The target is a DUF3768 domain-containing protein from Pedomonas sp.

Target sequence: MTRDLDDPAHKARIRELNDQLRQAPFDTSLGQVVLTTAVADFLQSAPELLPKEWLARRLFLLRALAAFDAFDENNDPHQEHDFGFFESWQRTFFFKIDYYDTAGRKGSSDPANPAVTCRVLTVGFPEDY

Starting minibinder: MSPEVRSALNLLFGGKNLSVEEALEVVEEMIEDYEEMLEELADDPDGDPEEYADIAFMYKSAKIIQAALKAELAQ

Predicted structure:
């Protein structure tokens, strides 16, 4: 079996790892989740938020991310589940998963292998993309 | 501080300068709040299953964060 080329099992493994991170964004063993500056500012825009309210607003956004499953051949043509648009807070957001090597400096040599991959999931507004 | 905890703190509290101990206090307060809410929803015959699922996600997330912060403090 030739690794990395047209192998359905290899692609399915990448998809599974991406789904696991999206559905459990605080499990740091799966990857890192970051918000763009614009999204972070949006969630902090109310001036009297207490720390637990600030946290709750972020968890609410990530709940919408975790619930996203509307992949199709138009928005996910490579079937990796590494990008999507979702709704929360009456706004549209995107998520995008990038695969880095463990040093975080260049692309992973094999995104299906967590031992050599650092996954970064970014949540932003469409204009941040 | 480990990179994993720094990443979690940035995600949860980005822009706030909370220590690991301060963040843990916030997270533990939220865990207590979520436990009460889940108990109330479970005991309510008219309770909304979707609200229960939302709070359960937030509770599980807070427990993961709590464990990471506690591991950092134990070092």
């Amino acid at each position: 079996m030739t690794r990395d080329l047209d192998d359905p099992a290899h692609k399915a493994r990448i998809r599974e790892l991406n789904d696991q991170l999206r559905q459990a964004p605080f499990d740091t063993s799966l990857g890192q989740v970051v918000l763009t500056t614009a999204v972070a500012d949006f969630l902090q825009s109310a001036p009297e938020l207490l720390p637990k309210e600030w946290l709750a607003r972020r968890l609410f956004l990530l709940r919408a991310l975790a619930a996203f499953d509307a992949f199709d051949e138009n928005n996910d043509p490579h079937q990796e589940h590494d990008f999507g648009f979702f709704e929360s807070w009456q706004r549209t957001f995107f998520f995008k998963i990038d695969y880095y090597d463990t040093a975080g400096r260049k692309g992973s040599s094999d995104p299906a292998n967590p031992a050599v991959t650092c996954r970064v999931l970014t949540v932003g507004f469409p204009e941040d993309y | 501080m480990s990179p994993e905890v720094r990443s979690a703190l940035n995600l949860l509290f980005g822009g706030k300068n909370l220590s690991v101990e301060e963040a843990l206090e916030v997270v533990e307060e939220m865990i207590e709040d979520y436990e009460e809410m889940l108990e109330e929803l479970a005991d309510d015959p008219d309770g909304d299953p979707e609200e229960y699922a939302d709070i359960a996600f937030m509770y599980k997330s807070a427990k993961i964060i709590q464990a990471a912060l506690k591991a950092e403090l134990a070092q």

Every structure and binding outcome here is computed, and none has been measured.

The first design applies E4Q, L12I, V27R and F57L to the starting binder, which serves as the template until a design surpasses it. Binder E4 rests against target T28, L12 against target F26 and L55, and F57 against target P25, L62, R63 and A66, while V27 grazes target L55. Summary for these edits: a large predicted setback. No reliable pose emerges, so the cause is uncertain, though reshaping two hydrophobic contacts and adding a charge near a leucine could each contribute.

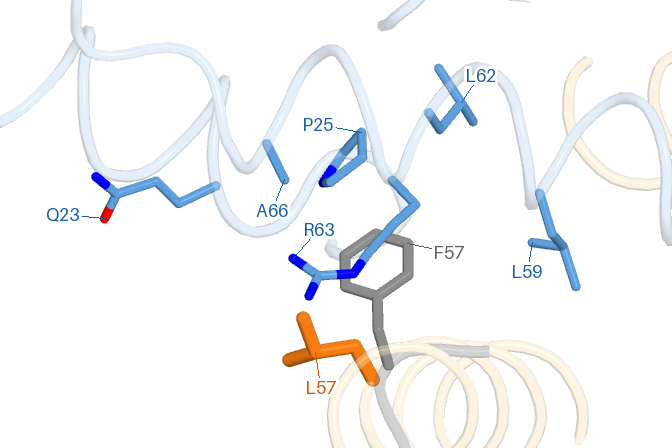
F57L laid onto the template's pose near target P25, L62, R63 and A66, with the old side chain gray, the new one orange and the target blue. Here and below, any dashes link polar atoms that lie close in one sampled model; a bond that most other predictions lack is treated as absent in the text.

The next design carries F13L and E29N. Binder F13 lies against target W54 and L55, and E29 forms a salt bridge with target K52. Against the template, this is a predicted regression. Binder L13 only skims the target, N29 hydrogen-bonds to target K52, and binder N10 loses its backbone hydrogen bond to target R58. Giving up both an aromatic contact and a charge pair probably accounts for the decline.

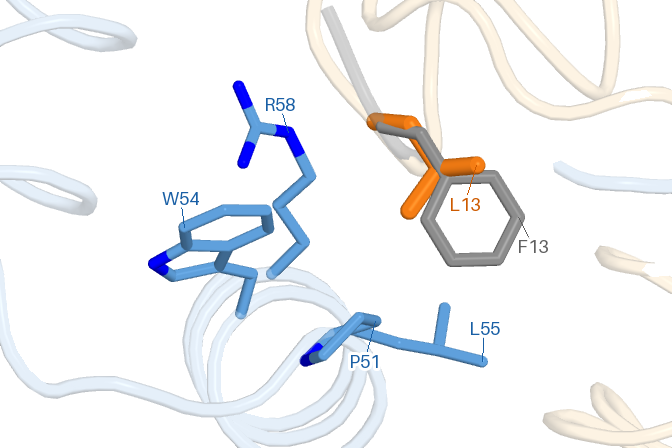
F13L beside target P51, W54, L55 and R58.

L11I and E29R also alter that salt bridge, along with a binder leucine nestled among target F26, V33, L35 and L62. Predicted binding worsens sharply. Binder I11 no longer reaches target L35 or L62, R29 finds no lasting partner, and the backbone hydrogen bonds of binder N10 and G14 disappear. Isoleucine branches close to the backbone and may fill the site poorly, while target K52 may repel the arginine.

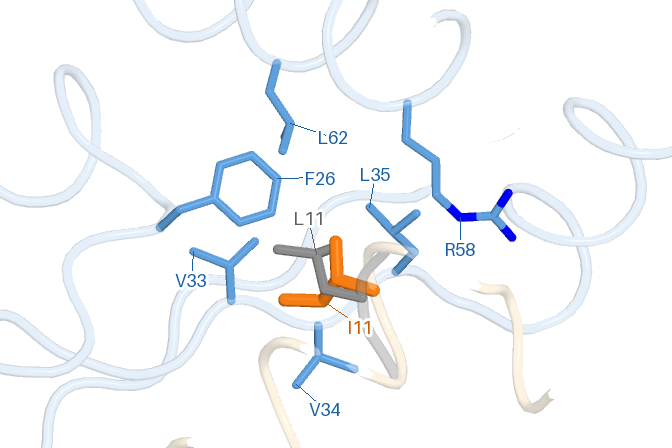
L11I among target F26, V33, L35, R58 and L62.

Y34F and F57W exchange two aromatic residues. Binder Y34 only brushes target A56 and L59, whereas F57 covers target P25, L62, R63 and A66. Summary for the pair: a large predicted improvement, and both edits enter the template. Binder W57 keeps the same partners, and F34 and L12 now settle against target L59, although a few contacts elsewhere lapse. The broader indole may cover its patch more fully, and losing the tyrosine hydroxyl may ease burial beside a leucine. Neither edit can be credited alone.

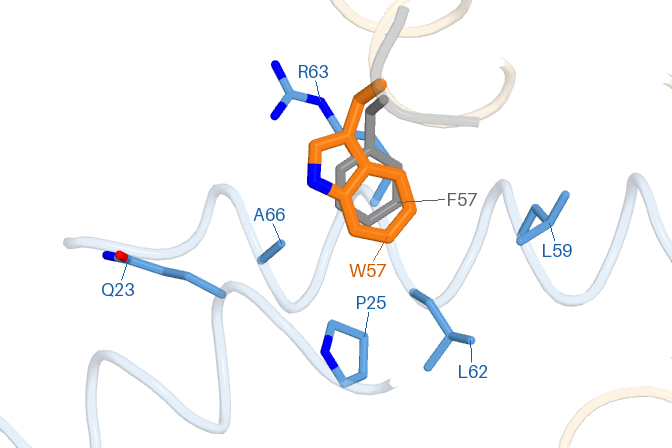
F57W near target P25, L62, R63 and A66.

The following design combines L12M and K16L. Binder L12 touches target F26, L55 and L59, and K16 lies along target W54. The prediction shows essentially no change, so the template stays. Binder M12 gives up target L59, while L16 adds target P51. Methionine appears to be an adequate hydrophobic substitute, and leucine can plausibly stand in for the hydrocarbon stem of lysine.

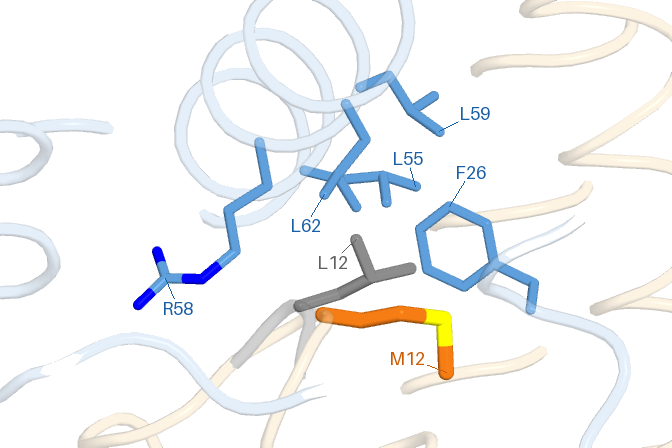
L12M near target F26, L55 and L59.

P3A, F13V, G14A and W57D come together. Binder P3 grazes target T28 and G14 grazes target Q44 and R58, while F13 meets target L55 and W57 spans target P25, L62, R63 and A66. Predicted binding worsens greatly. The complex has no dependable pose, leaving the explanation tentative. Two aromatic rings are gone, and aspartate probably suits the largely nonpolar patch badly, even with target R63 nearby.

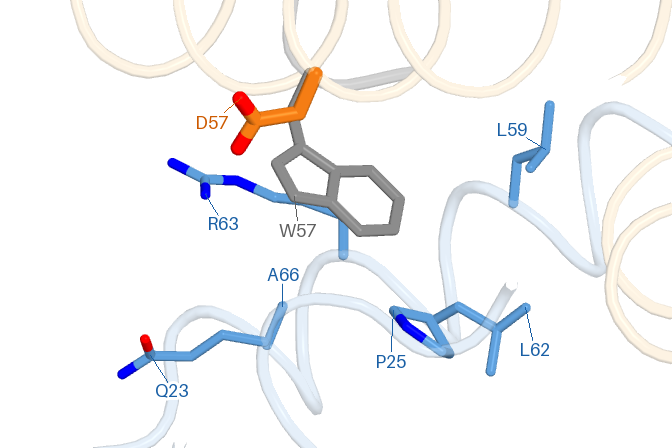
W57D laid onto the template's pose near target P25, L62, R63 and A66.

G14A returns alongside V26L. Binder G14 sits in a loop at the edge of the interface, and V26, in the second helix, contacts target P51 and K52. Summary for these enlargements: a predicted setback. Binder A14 makes a backbone hydrogen bond to target R58, but L26 and M30 lose touch with target K52. The loop may need glycine's flexibility, or the leucine may be too bulky.

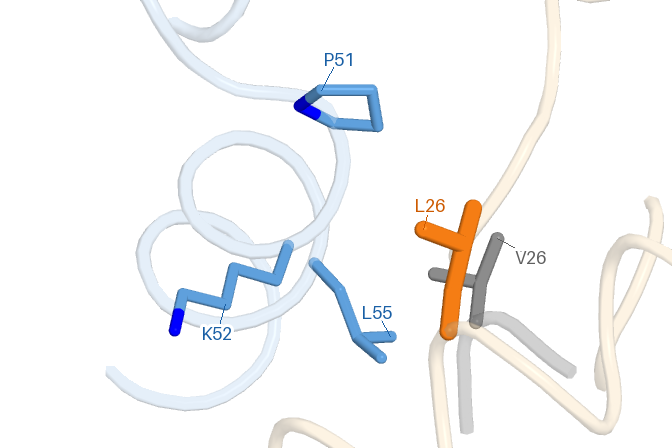
V26L beside target P51, K52 and L55.

The next edits are S7H, V27L, M30A and S61A. Binder S7 and V27 lightly touch target T28 and L55 respectively, M30 lies against target K52, L55 and A56, and S61 faces target F26. The design is a predicted improvement on the template and replaces it. Binder H7 hydrogen-bonds to target Q32 and the backbone of target P25, and also meets target F26, T28 and V33. Binder L27 reaches target L55 as A30 withdraws, and A61 stays against target F26. The gain may reflect wider coverage, a better fit around target L55 or a less polar neighbor for target F26.

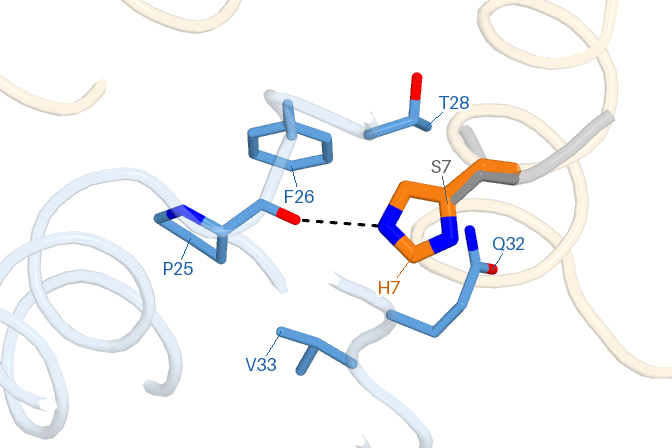
S7H among target P25, F26, T28, Q32 and V33.

E4K and L12M are applied to this template, where binder E4 hydrogen-bonds to target T28 and L12 touches target F26, L55 and L59. Predicted binding holds, and neither edit is kept. Binder K4 only skims target T28, and M12 retains target L55 and L59. Several first-helix contacts with target F26 fade as binder W57 and I64 pick it up, which may compensate. The hydrogen bond at position 4 seems dispensable.

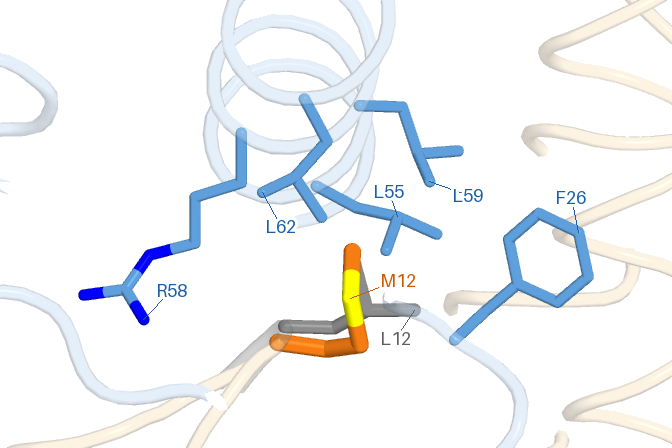
L12M near target F26, L55 and L59.

Another design joins H7A, A8L, K16L and W57Y. Binder H7 bonds to target P25 and Q32, A8 brushes target F26, K16 leans on target W54, and W57 covers the patch around target L62. Summary for the four: a neutral change in the prediction, leaving the template in place. Binder A7 keeps only target Q32, but L8 reaches target F26 and T28, and L16 adds target P51. Binder Y57 retains target L62, R63 and A66 and hydrogen-bonds to the backbone of target Q23. Tyrosine appears workable here, and new contacts may offset the loss of histidine.

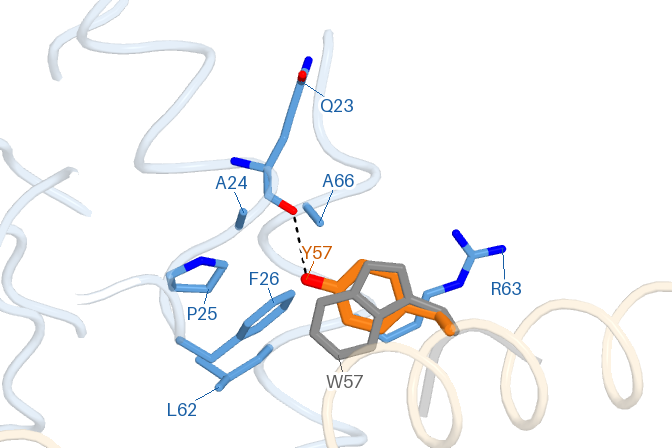
W57Y near target Q23, F26, L62, R63 and A66.

A8L and K16L are then tried by themselves, again replacing the alanine near target F26 and the lysine on target W54. No real change from the template is predicted, and it stands. Binder L8 engages target F26 while H7 and L11 lose it, and L16 stays on target W54. The added hydrophobic bulk seems mainly to redistribute contacts. Since the previous design fares similarly, H7A and W57Y together appear to cost little in that setting.

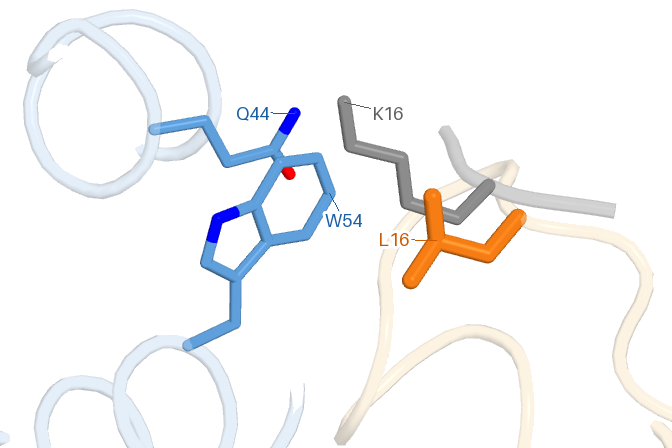
K16L near target Q44 and W54.

E4K, H7Q, K16L and V26A follow. Binder E4 and H7 hydrogen-bond in the region of target P25 to Q32, K16 touches target W54, and V26 touches target P51 and K52. Predicted binding is about the same, so the template remains. Binder K4 lies along target T28 and S29, Q7 keeps only target Q32, and L16 and A26 both meet target P51. Histidine's many contacts again prove replaceable in the model, which cautions against crediting it alone for the earlier gain.

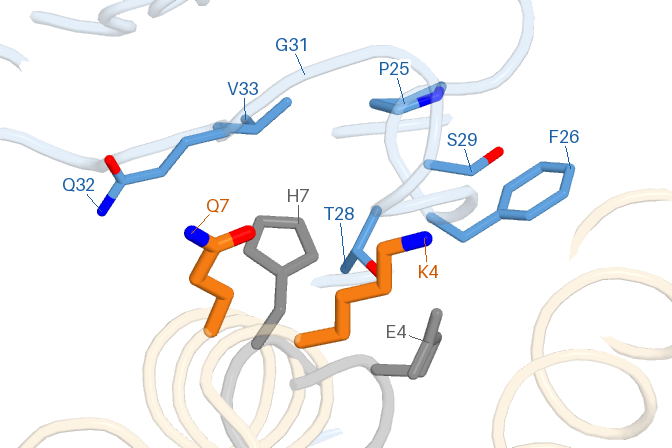
H7Q and E4K near target P25, F26, T28, S29 and Q32.

The next design makes L12R, G14M, D33H and I65M. Binder L12 sits among target F26, L55 and L59, the G14 backbone bonds to target R58, D33 pairs with target K52, and I65 contacts target F26. Summary for this set: a predicted setback. The pose shifts, and binder R12 has no stable partner. Binder M14 moves onto target L55, H33 touches target K52 without a salt bridge, and M65 stays on target F26. A charge in a hydrophobic site is a likely cause, though the lost glycine and acid may also matter.

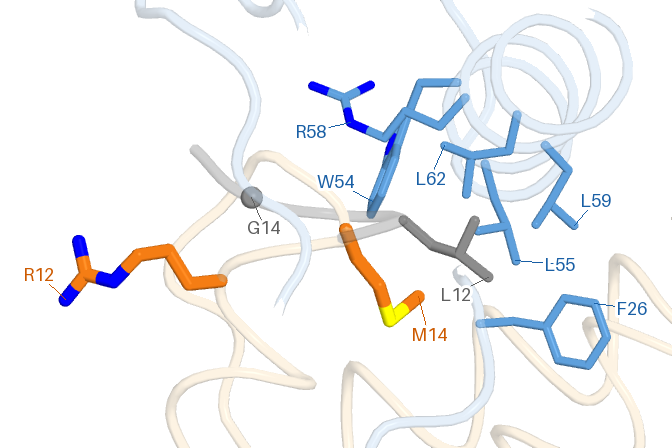
G14M and L12R near target F26, W54, L55, R58 and L59.

E4K is now paired with V26S, changing the binder's hydrogen-bond partner for target T28 and the valine against target P51 and K52. The prediction puts this level with the template, which is retained. Binder K4 has little contact, and S26 still meets target P51. Since alanine and serine both appear tolerated, position 26 probably needs little hydrophobic bulk.

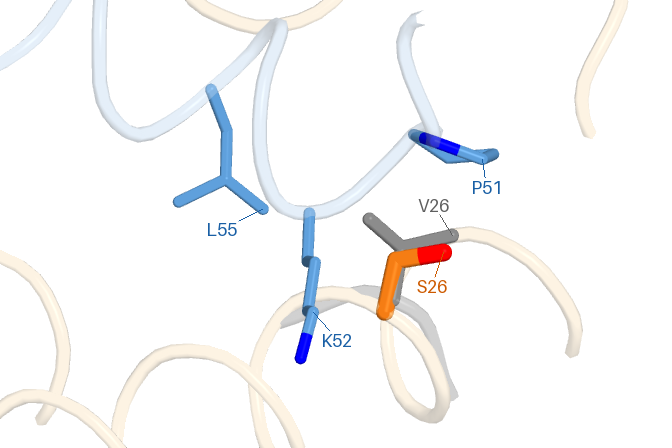
V26S beside target P51, K52 and L55.

L12D, D33N, F34L and A53G are tested together. Binder L12 occupies the site by target F26, L55 and L59, D33 pairs with target K52, F34 covers target A56 and L59, and A53 grazes target R63. Predicted binding worsens markedly. Binder D12 forms a salt bridge with target R58 but abandons the hydrophobic contacts. Binder N33 scarcely reaches target K52, and L34 and G53 have no steady partners. The new charge pair evidently cannot repay the combined losses, and glycine may also loosen the third helix.

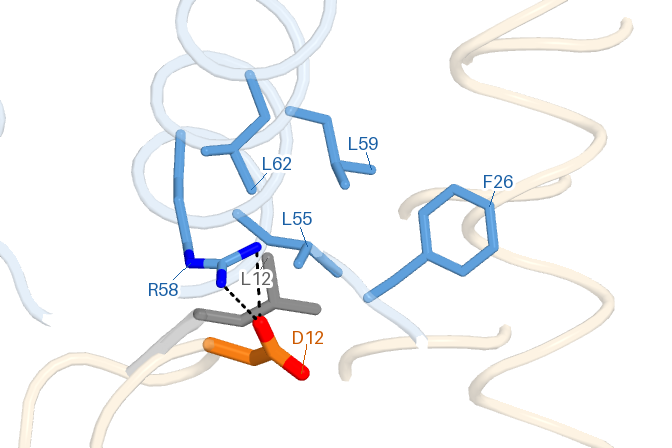
L12D near target F26, L55, R58 and L59.

L11F and D54E enlarge two binder residues. Binder L11 sits among target P25, F26, V33, L35 and L62, and D54 forms a salt bridge with target R63. Summary for the two: a predicted setback. Binder F11 trades target L35 for L59, and E54 loses the salt bridge despite keeping its charge. Both sites may be sensitive to side-chain shape and reach, though their effects cannot be separated.

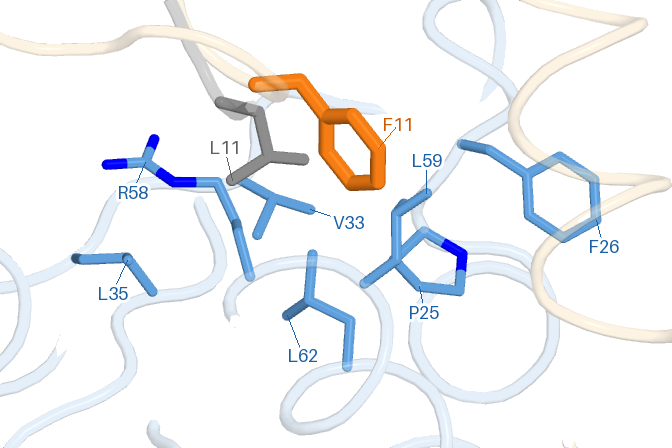
L11F among target P25, F26, V33, L35, L59 and L62.

The best design overall is the template carrying S7H, V27L, M30A, Y34F, F57W and S61A. It has a confidently modelled interface and is predicted to bind far better than the start.

Final sequence: MSPEVRHALNLLFGGKNLSVEEALEVLEEAIEDFEEMLEELADDPDGDPEEYADIAWMYKAAKIIQAALKAELAQ

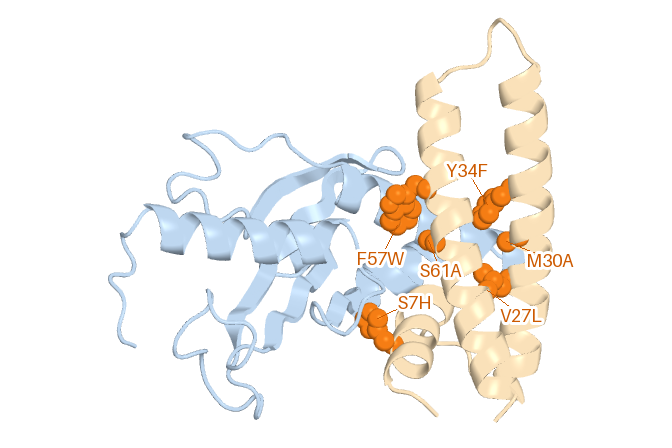
The final complex, with the target pale blue, the binder pale orange and the side chains that differ from the start as orange spheres.

The predictions favor a well-fitted hydrophobic face over target F26, L55, L59 and L62. On the binder, that means leucine at 11, leucine or methionine at 12, phenylalanine at 13 and 34, and a large aromatic at 57, tryptophan or possibly tyrosine. Binder L27, A30 and A61 fit this face as a group, with M58 and I65 completing it. Around its edge, the predictions favor glycine at 14, backbone hydrogen bonds to target R58, and acids at 29, 33 and 54 facing target K52 and R63. Binder positions 4, 7, 8 and 16 are permissive, and 26 accepts small side chains.

The features to avoid, inferred from combined edits, are charges at binder positions 12 and 57, isoleucine or phenylalanine at 11, smaller aliphatic replacements for the aromatics, and loss of the salt bridges. In these predictions, an extra contact or charge pair does not make up for a poorer hydrophobic fit.